Scientist: The target is a RadC-like JAB domain-containing protein from unclassified Actinomycetes.

Target sequence: MFSTSVLDVPRPLIDPITSLVEALSVAALALPRPRNNGTIVLCMDQQQRGVHLFRTSYISRTTIHHIVRECCHVSSLHSVVLFSIRSVPPICPNDPFVLENITNTLNAAGLHLHDWVVIGAGGMYCPRSLVDPVDPWRHGSVCL

Starting minibinder: NNLDLDSDELWKEYFKSVDPKDFDEFAKKFKKQILKSLISMFGGEDGDEDDEFVKELLKELKN

Predicted structure:
Amino acid sequence: MFSTSVLDVPRPLIDPITSLVEALSVAALALPRPRNNGTIVLCMDQQQRGVHLFRTSYISRTTIHHIVRECCHVSSLHSVVLFSIRSVPPICPNDPFVLENITNTLNAAGLHLHDWVVIGAGGMYCPRSLVDPVDPWRHGSVCL
Amino acid sequence: NNLDLDSDELWKEYFKSVDPKDFDEFAKKFKKQILKSLISMFGGEDGDEDDEFVKELLKELKN
């Protein structure tokens, strides 16, 4: 945790988003009220600055293609962070397979998946951490 | 006056607040709403949070 305030929201288009806590603070801007089982998509440029933010439904093949279509309209977009909301515990045995499908579909469209963060009752985790030792976040804030 | 914005309007306002002065005003005005939204992402249950991160968010909200 930082030595300053817990909530230090990066400025759009200016501040690079380098920690998971920063990325979560931006994603929180788009959380529906009431909370539902959807996905928040944070679009970043090559310097990891936030350039667009939108919501879509629960991750599926259809949803991933919708994300690609939305991202095609965003100039300067290089990468995305996905925040999937679940009503149950965050971990699902099929998540590594889903991660592969997300990554491959985005890559085919020229987009980089920076990370996929799954948030459920009582916690969060990044399915990447199950299959890839490389942490994409500068300060190593690996999820549960 | 702390106006609660619809979540669609909150992130739109965020992207309008690029100037440092505008962003400082945005951050101060909507701090509690952003904190509540962060807490809600993790289930939002009252008094049931054992997570140190959620505890810090709740502490900040009571500021």

Colleague: Every structure and binding effect here is computed, not measured.

Scientist: What do the binder substitutions F15→W, M41→K and F53→K do? F15 lies against target P12 and G50–L53, M41 against A27, A28, L31, I85 and I119, and F53 against V6 and V21.

Colleague: They make a far poorer predicted binder, with no reliable placement on the target. Charged lysines probably suit those nonpolar patches badly. The starting design remains our template.

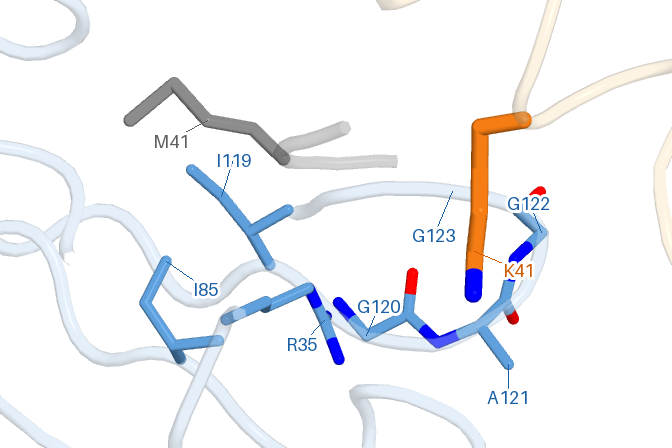
M41→K overlaid on the template's pose near target R35, I85 and I119, with the old side chain gray, the new orange and target residues blue. Here and below, any dashes link polar atoms that lie close in one sampled model; the text follows the consensus of the predictions, so the two can differ.

Scientist: And F15→Y, F23→Y and I34→M? F23 covers target V9, R11 and P12, while I34 meets L7, V9 and L29.

Colleague: The calculation strongly disfavors this variant and cannot dock it with confidence. The added hydroxyls may lack partners, though I34→M could also be responsible.

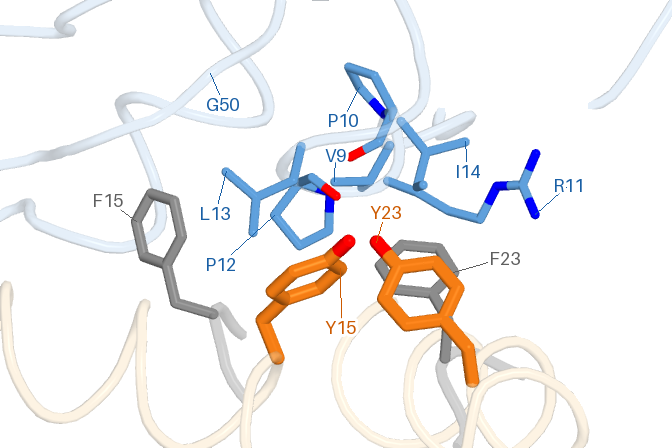
F15→Y and F23→Y overlaid on the template's pose near target V9–I14 and G50.

Scientist: What about W11→I with A27→M? In the first helix, W11 spans target L29, A30 and L53–R55; binder A27 has no lasting contact.

Colleague: That is a better predicted binder and becomes the template. I11 keeps target L29, A30 and L53, while M27 reaches V9 from the second helix. A compact side chain may suffice at 11, with methionine adding nonpolar contact, but their contributions can't be separated.

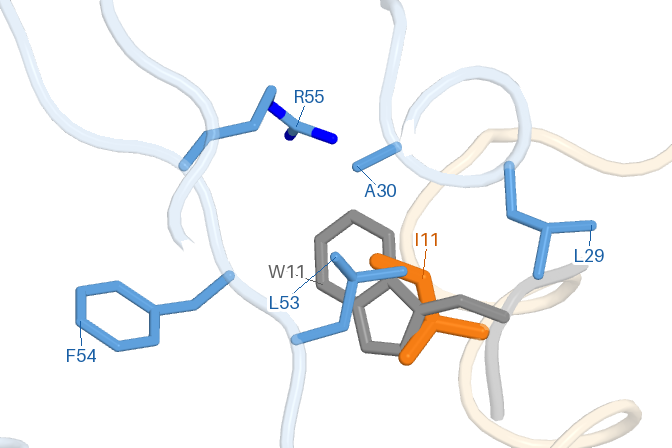
W11→I beside target L29, A30 and L53–R55.

Scientist: Next, P20→A and S40→K? P20 only grazes target R11, and S40's backbone hydrogen-bonds to target R35.

Colleague: The score is essentially unchanged, so the template stays. A20 remains peripheral. K40 keeps the bond, which needs no particular side chain, and leans on target L31 and R35.

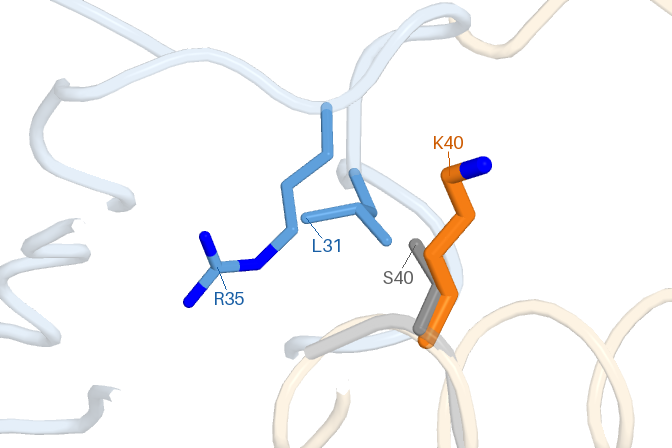
S40→K beside target L31 and R35.

Scientist: How do I11→P and F26→L fare? Both original residues touch target L29, and I11 also meets A30 and L53.

Colleague: The pair is markedly inferior by the score. P11 retains those contacts, but L26 loses its own, and binder E60 loses its hydrogen bonds to target S5 and V6. Proline may strain the first helix.

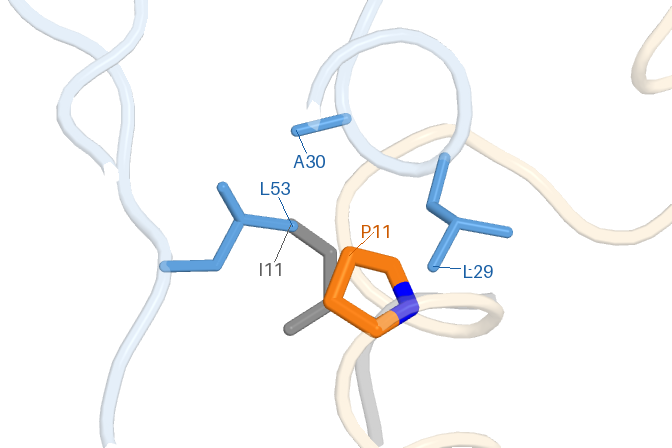
I11→P beside target L29, A30 and L53.

Scientist: Suppose we take L38→N and E56→I. L38 rests on target L24, S25 and A28, and E56 on V6.

Colleague: Predicted binding is much poorer, and the binder shifts position. N38 merely brushes target F2, while I56 lands on G123 and M124. A polar amide probably cannot replace leucine against the target's helix.

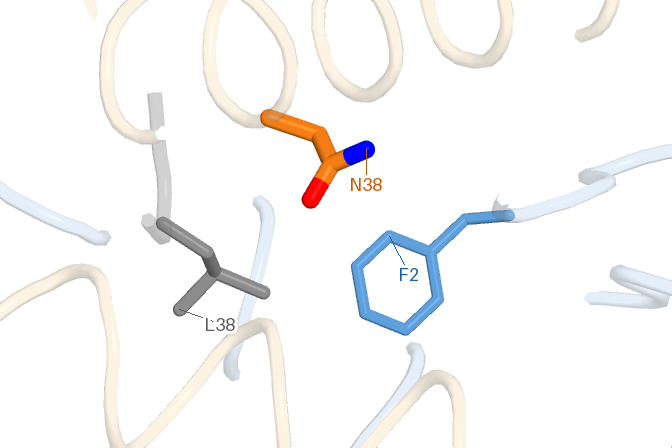
L38→N near target F2, with the old binder superposed on the new pose.

Scientist: What of F15→L and F23→M, the rings on target P12?

Colleague: The calculation disfavors them heavily. L15 loses the target's G50–L53 stretch and hardly reaches P12; M23 retains only R11. Broad, flat rings seem to cover this surface more fully.

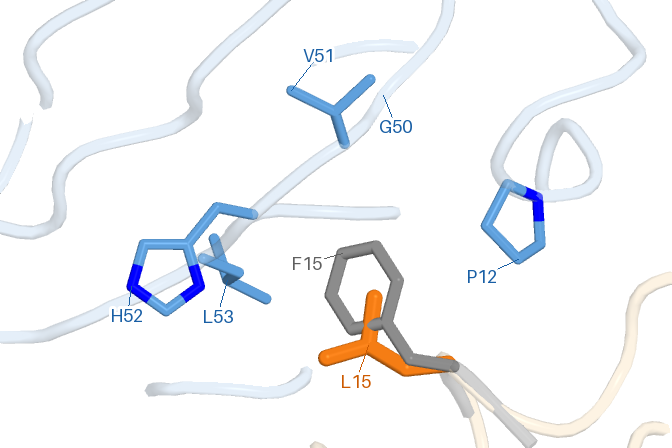
F15→L beside target P12 and G50–L53.

Scientist: And F23→M with I34→F? In this template, I34 touches target L7 and L29.

Colleague: This variant is a far poorer predicted binder. F34 adds target V9, S25 and A28, but M23 misses P12, and binder I11, L38 and F53 lose contact with L29, S25 and V21 respectively. The bulky ring may displace its neighbors.

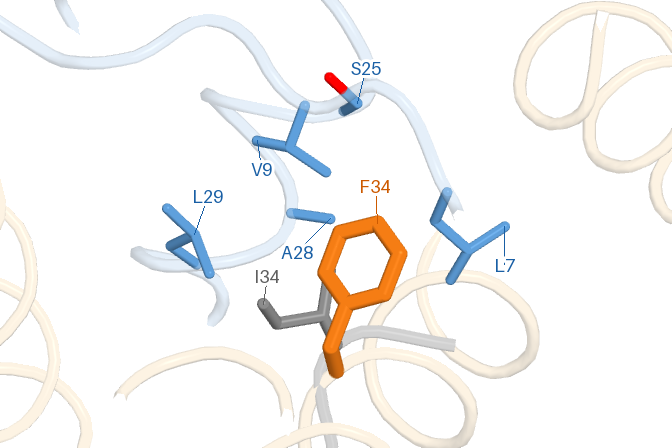
I34→F among target L7, V9, S25, A28 and L29.

Scientist: Consider D4→F, Y14→R and F15→I. D4 forms a salt bridge with target R33. Y14, next to F15, hydrogen-bonds to the target's P10 backbone and contacts P12, V26 and L29.

Colleague: By the score it is greatly inferior, and no dependable pose emerges. Removing both adjacent rings and the acidic partner of target R33 plausibly costs too much anchoring.

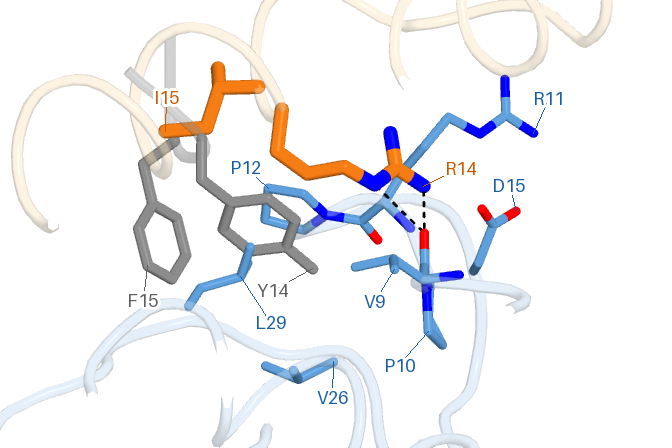
Y14→R and F15→I near target V9–P12, V26 and L29.

Scientist: What about D4→W and F23→D, which alter the partners of target R33 and V9, R11 and P12?

Colleague: They are strongly disfavored by the calculation. D23 forms a salt bridge with target R11 but gives up V9 and P12, and W4 scarcely meets R33. The new charge pair apparently cannot repay those losses.

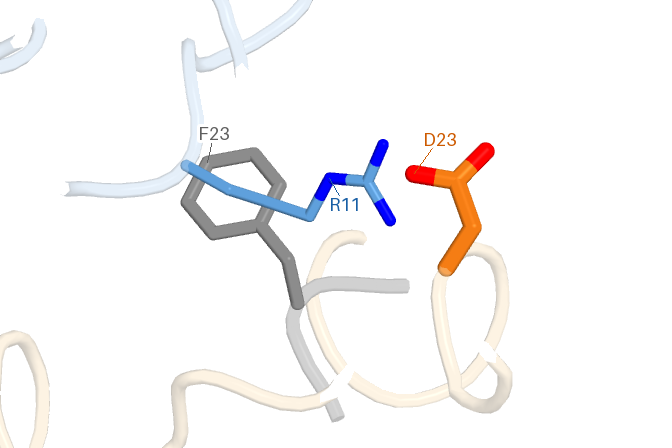
F23→D beside target R11, with the old binder superposed on the new pose.

Scientist: Now S7→Q, S37→F and F53→L? S7 touches target A30 and hydrogen-bonds to R55, S37 meets A28 and L31, and F53 meets V6 and V21.

Colleague: The result is a poorer predicted binder. Q7 trades the hydrogen bond for contact with target P32, and L53 on the binder only skims V6 and V21. F37 adds target L24 and I119, seemingly without compensating.

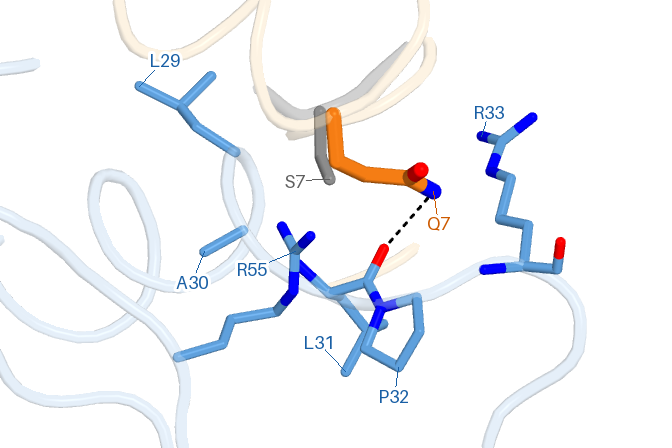
S7→Q near target L29–R33 and R55.

Scientist: And I34→F with E60→I? I34 sits on target L7 and L29; E60 hydrogen-bonds to S5 and the V6 backbone.

Colleague: That combination is far inferior by the score. Isoleucine cannot make those side-chain bonds, and I60 disengages. F34 again spreads out while binder I11 and L38 lose contacts, consistent with crowding.

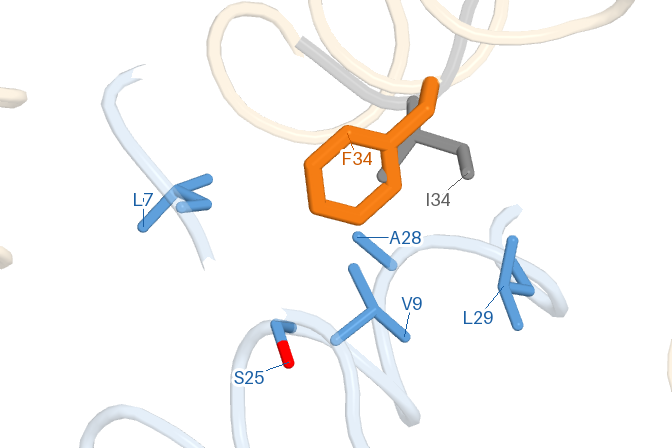
I34→F against target L7, V9, S25, A28 and L29.

Scientist: How about Y14→N and K31→L? Y14 bridges target P10, P12, V26 and L29, whereas K31 just brushes S5 and L7.

Colleague: The calculation disfavors this by a wide margin, leaving the pose uncertain. Asparagine is probably too short and polar to fill the tyrosine's place.

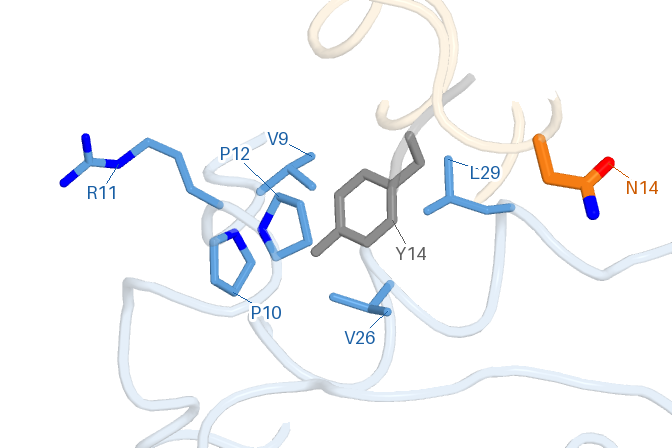
Y14→N overlaid on the template's pose near target V9–P12, V26 and L29.

Scientist: Then I11→L, Y14→I and M27→Q? I11 and Y14 share target L29, and M27 touches V9.

Colleague: It is a much poorer predicted binder, without a trustworthy pose. Isoleucine at 14 offers neither a ring nor a side-chain hydrogen bond donor, a plausible cause, though the other substitutions may contribute.

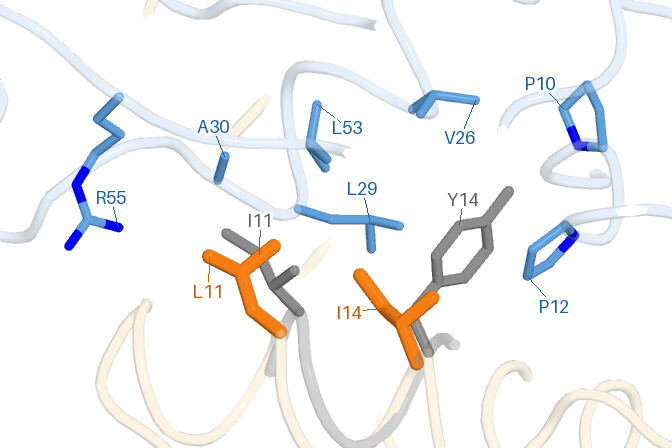
Y14→I and I11→L near target P10, P12, V26, L29 and L53.

Scientist: What happens with L10→R and Y14→W? L10 lies on target L29, which Y14 also contacts alongside its bond to P10.

Colleague: The calculation rates this about level with the template, which we keep. W14 preserves that bond and adds target R11 and L53; R10 hydrogen-bonds to the L29 and L31 backbone. Some contacts elsewhere fade. An aromatic donor appears to be what position 14 needs.

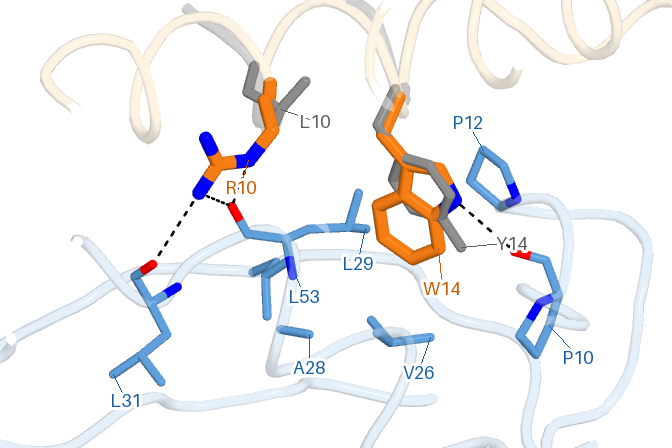
Y14→W and L10→R near target P10, P12, L29, L31 and L53.

Scientist: And S37→N, S40→M and D51→M? S37 touches target A28 and L31, S40's backbone bonds to R35, and D51 has no persistent partner.

Colleague: This variant is superior by the score and becomes the template. N37 hydrogen-bonds to target R33 and the A28 backbone. M40 keeps the backbone bond and lies along L31 and R35, while M51 only grazes L144. Lysine at 40 made similar contacts without an overall gain, so N37 may matter most, but it isn't tested alone.

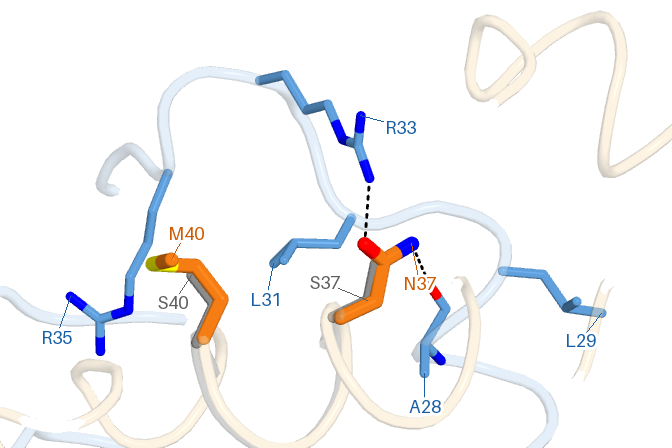
S37→N and S40→M beside target A28, L31, R33 and R35.

Scientist: Which design comes out best overall?

Colleague: That last one, carrying W11→I, A27→M, S37→N, S40→M and D51→M. It is a far better predicted binder than the start, with a confidently modelled interface.

Final sequence: NNLDLDSDELIKEYFKSVDPKDFDEFMKKFKKQILKNLIMMFGGEDGDEDMEFVKELLKELKN

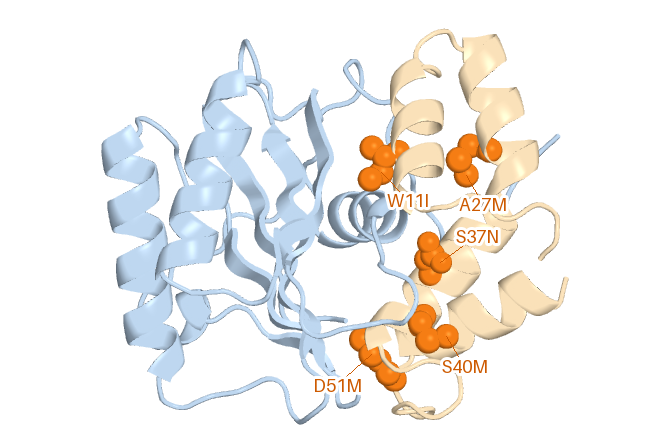
The final complex, with the target pale blue, the binder pale orange and the substituted side chains as orange spheres.

Scientist: So what does this target want from a binder?

Colleague: The predictions favor aromatic rings around target P12: phenylalanine at binder positions 15 and 23, and tyrosine or tryptophan at 14 to bond with the P10 backbone. They favor nonpolar I11, I34, L38 and M41 along the target's L24–L31 stretch, M27 on V9, and F53 on V6 and V21. Polar binder residues complete the interface: D4 and N37 with target R33, S7 and D8 with R55, and E60 with S5 and V6.

Since substitutions always come in groups, individual preferences are inferences. Still, the predictions argue against shrinking those rings, putting charged or polar groups on the nonpolar patches, placing proline in the first helix, or enlarging I34 to phenylalanine.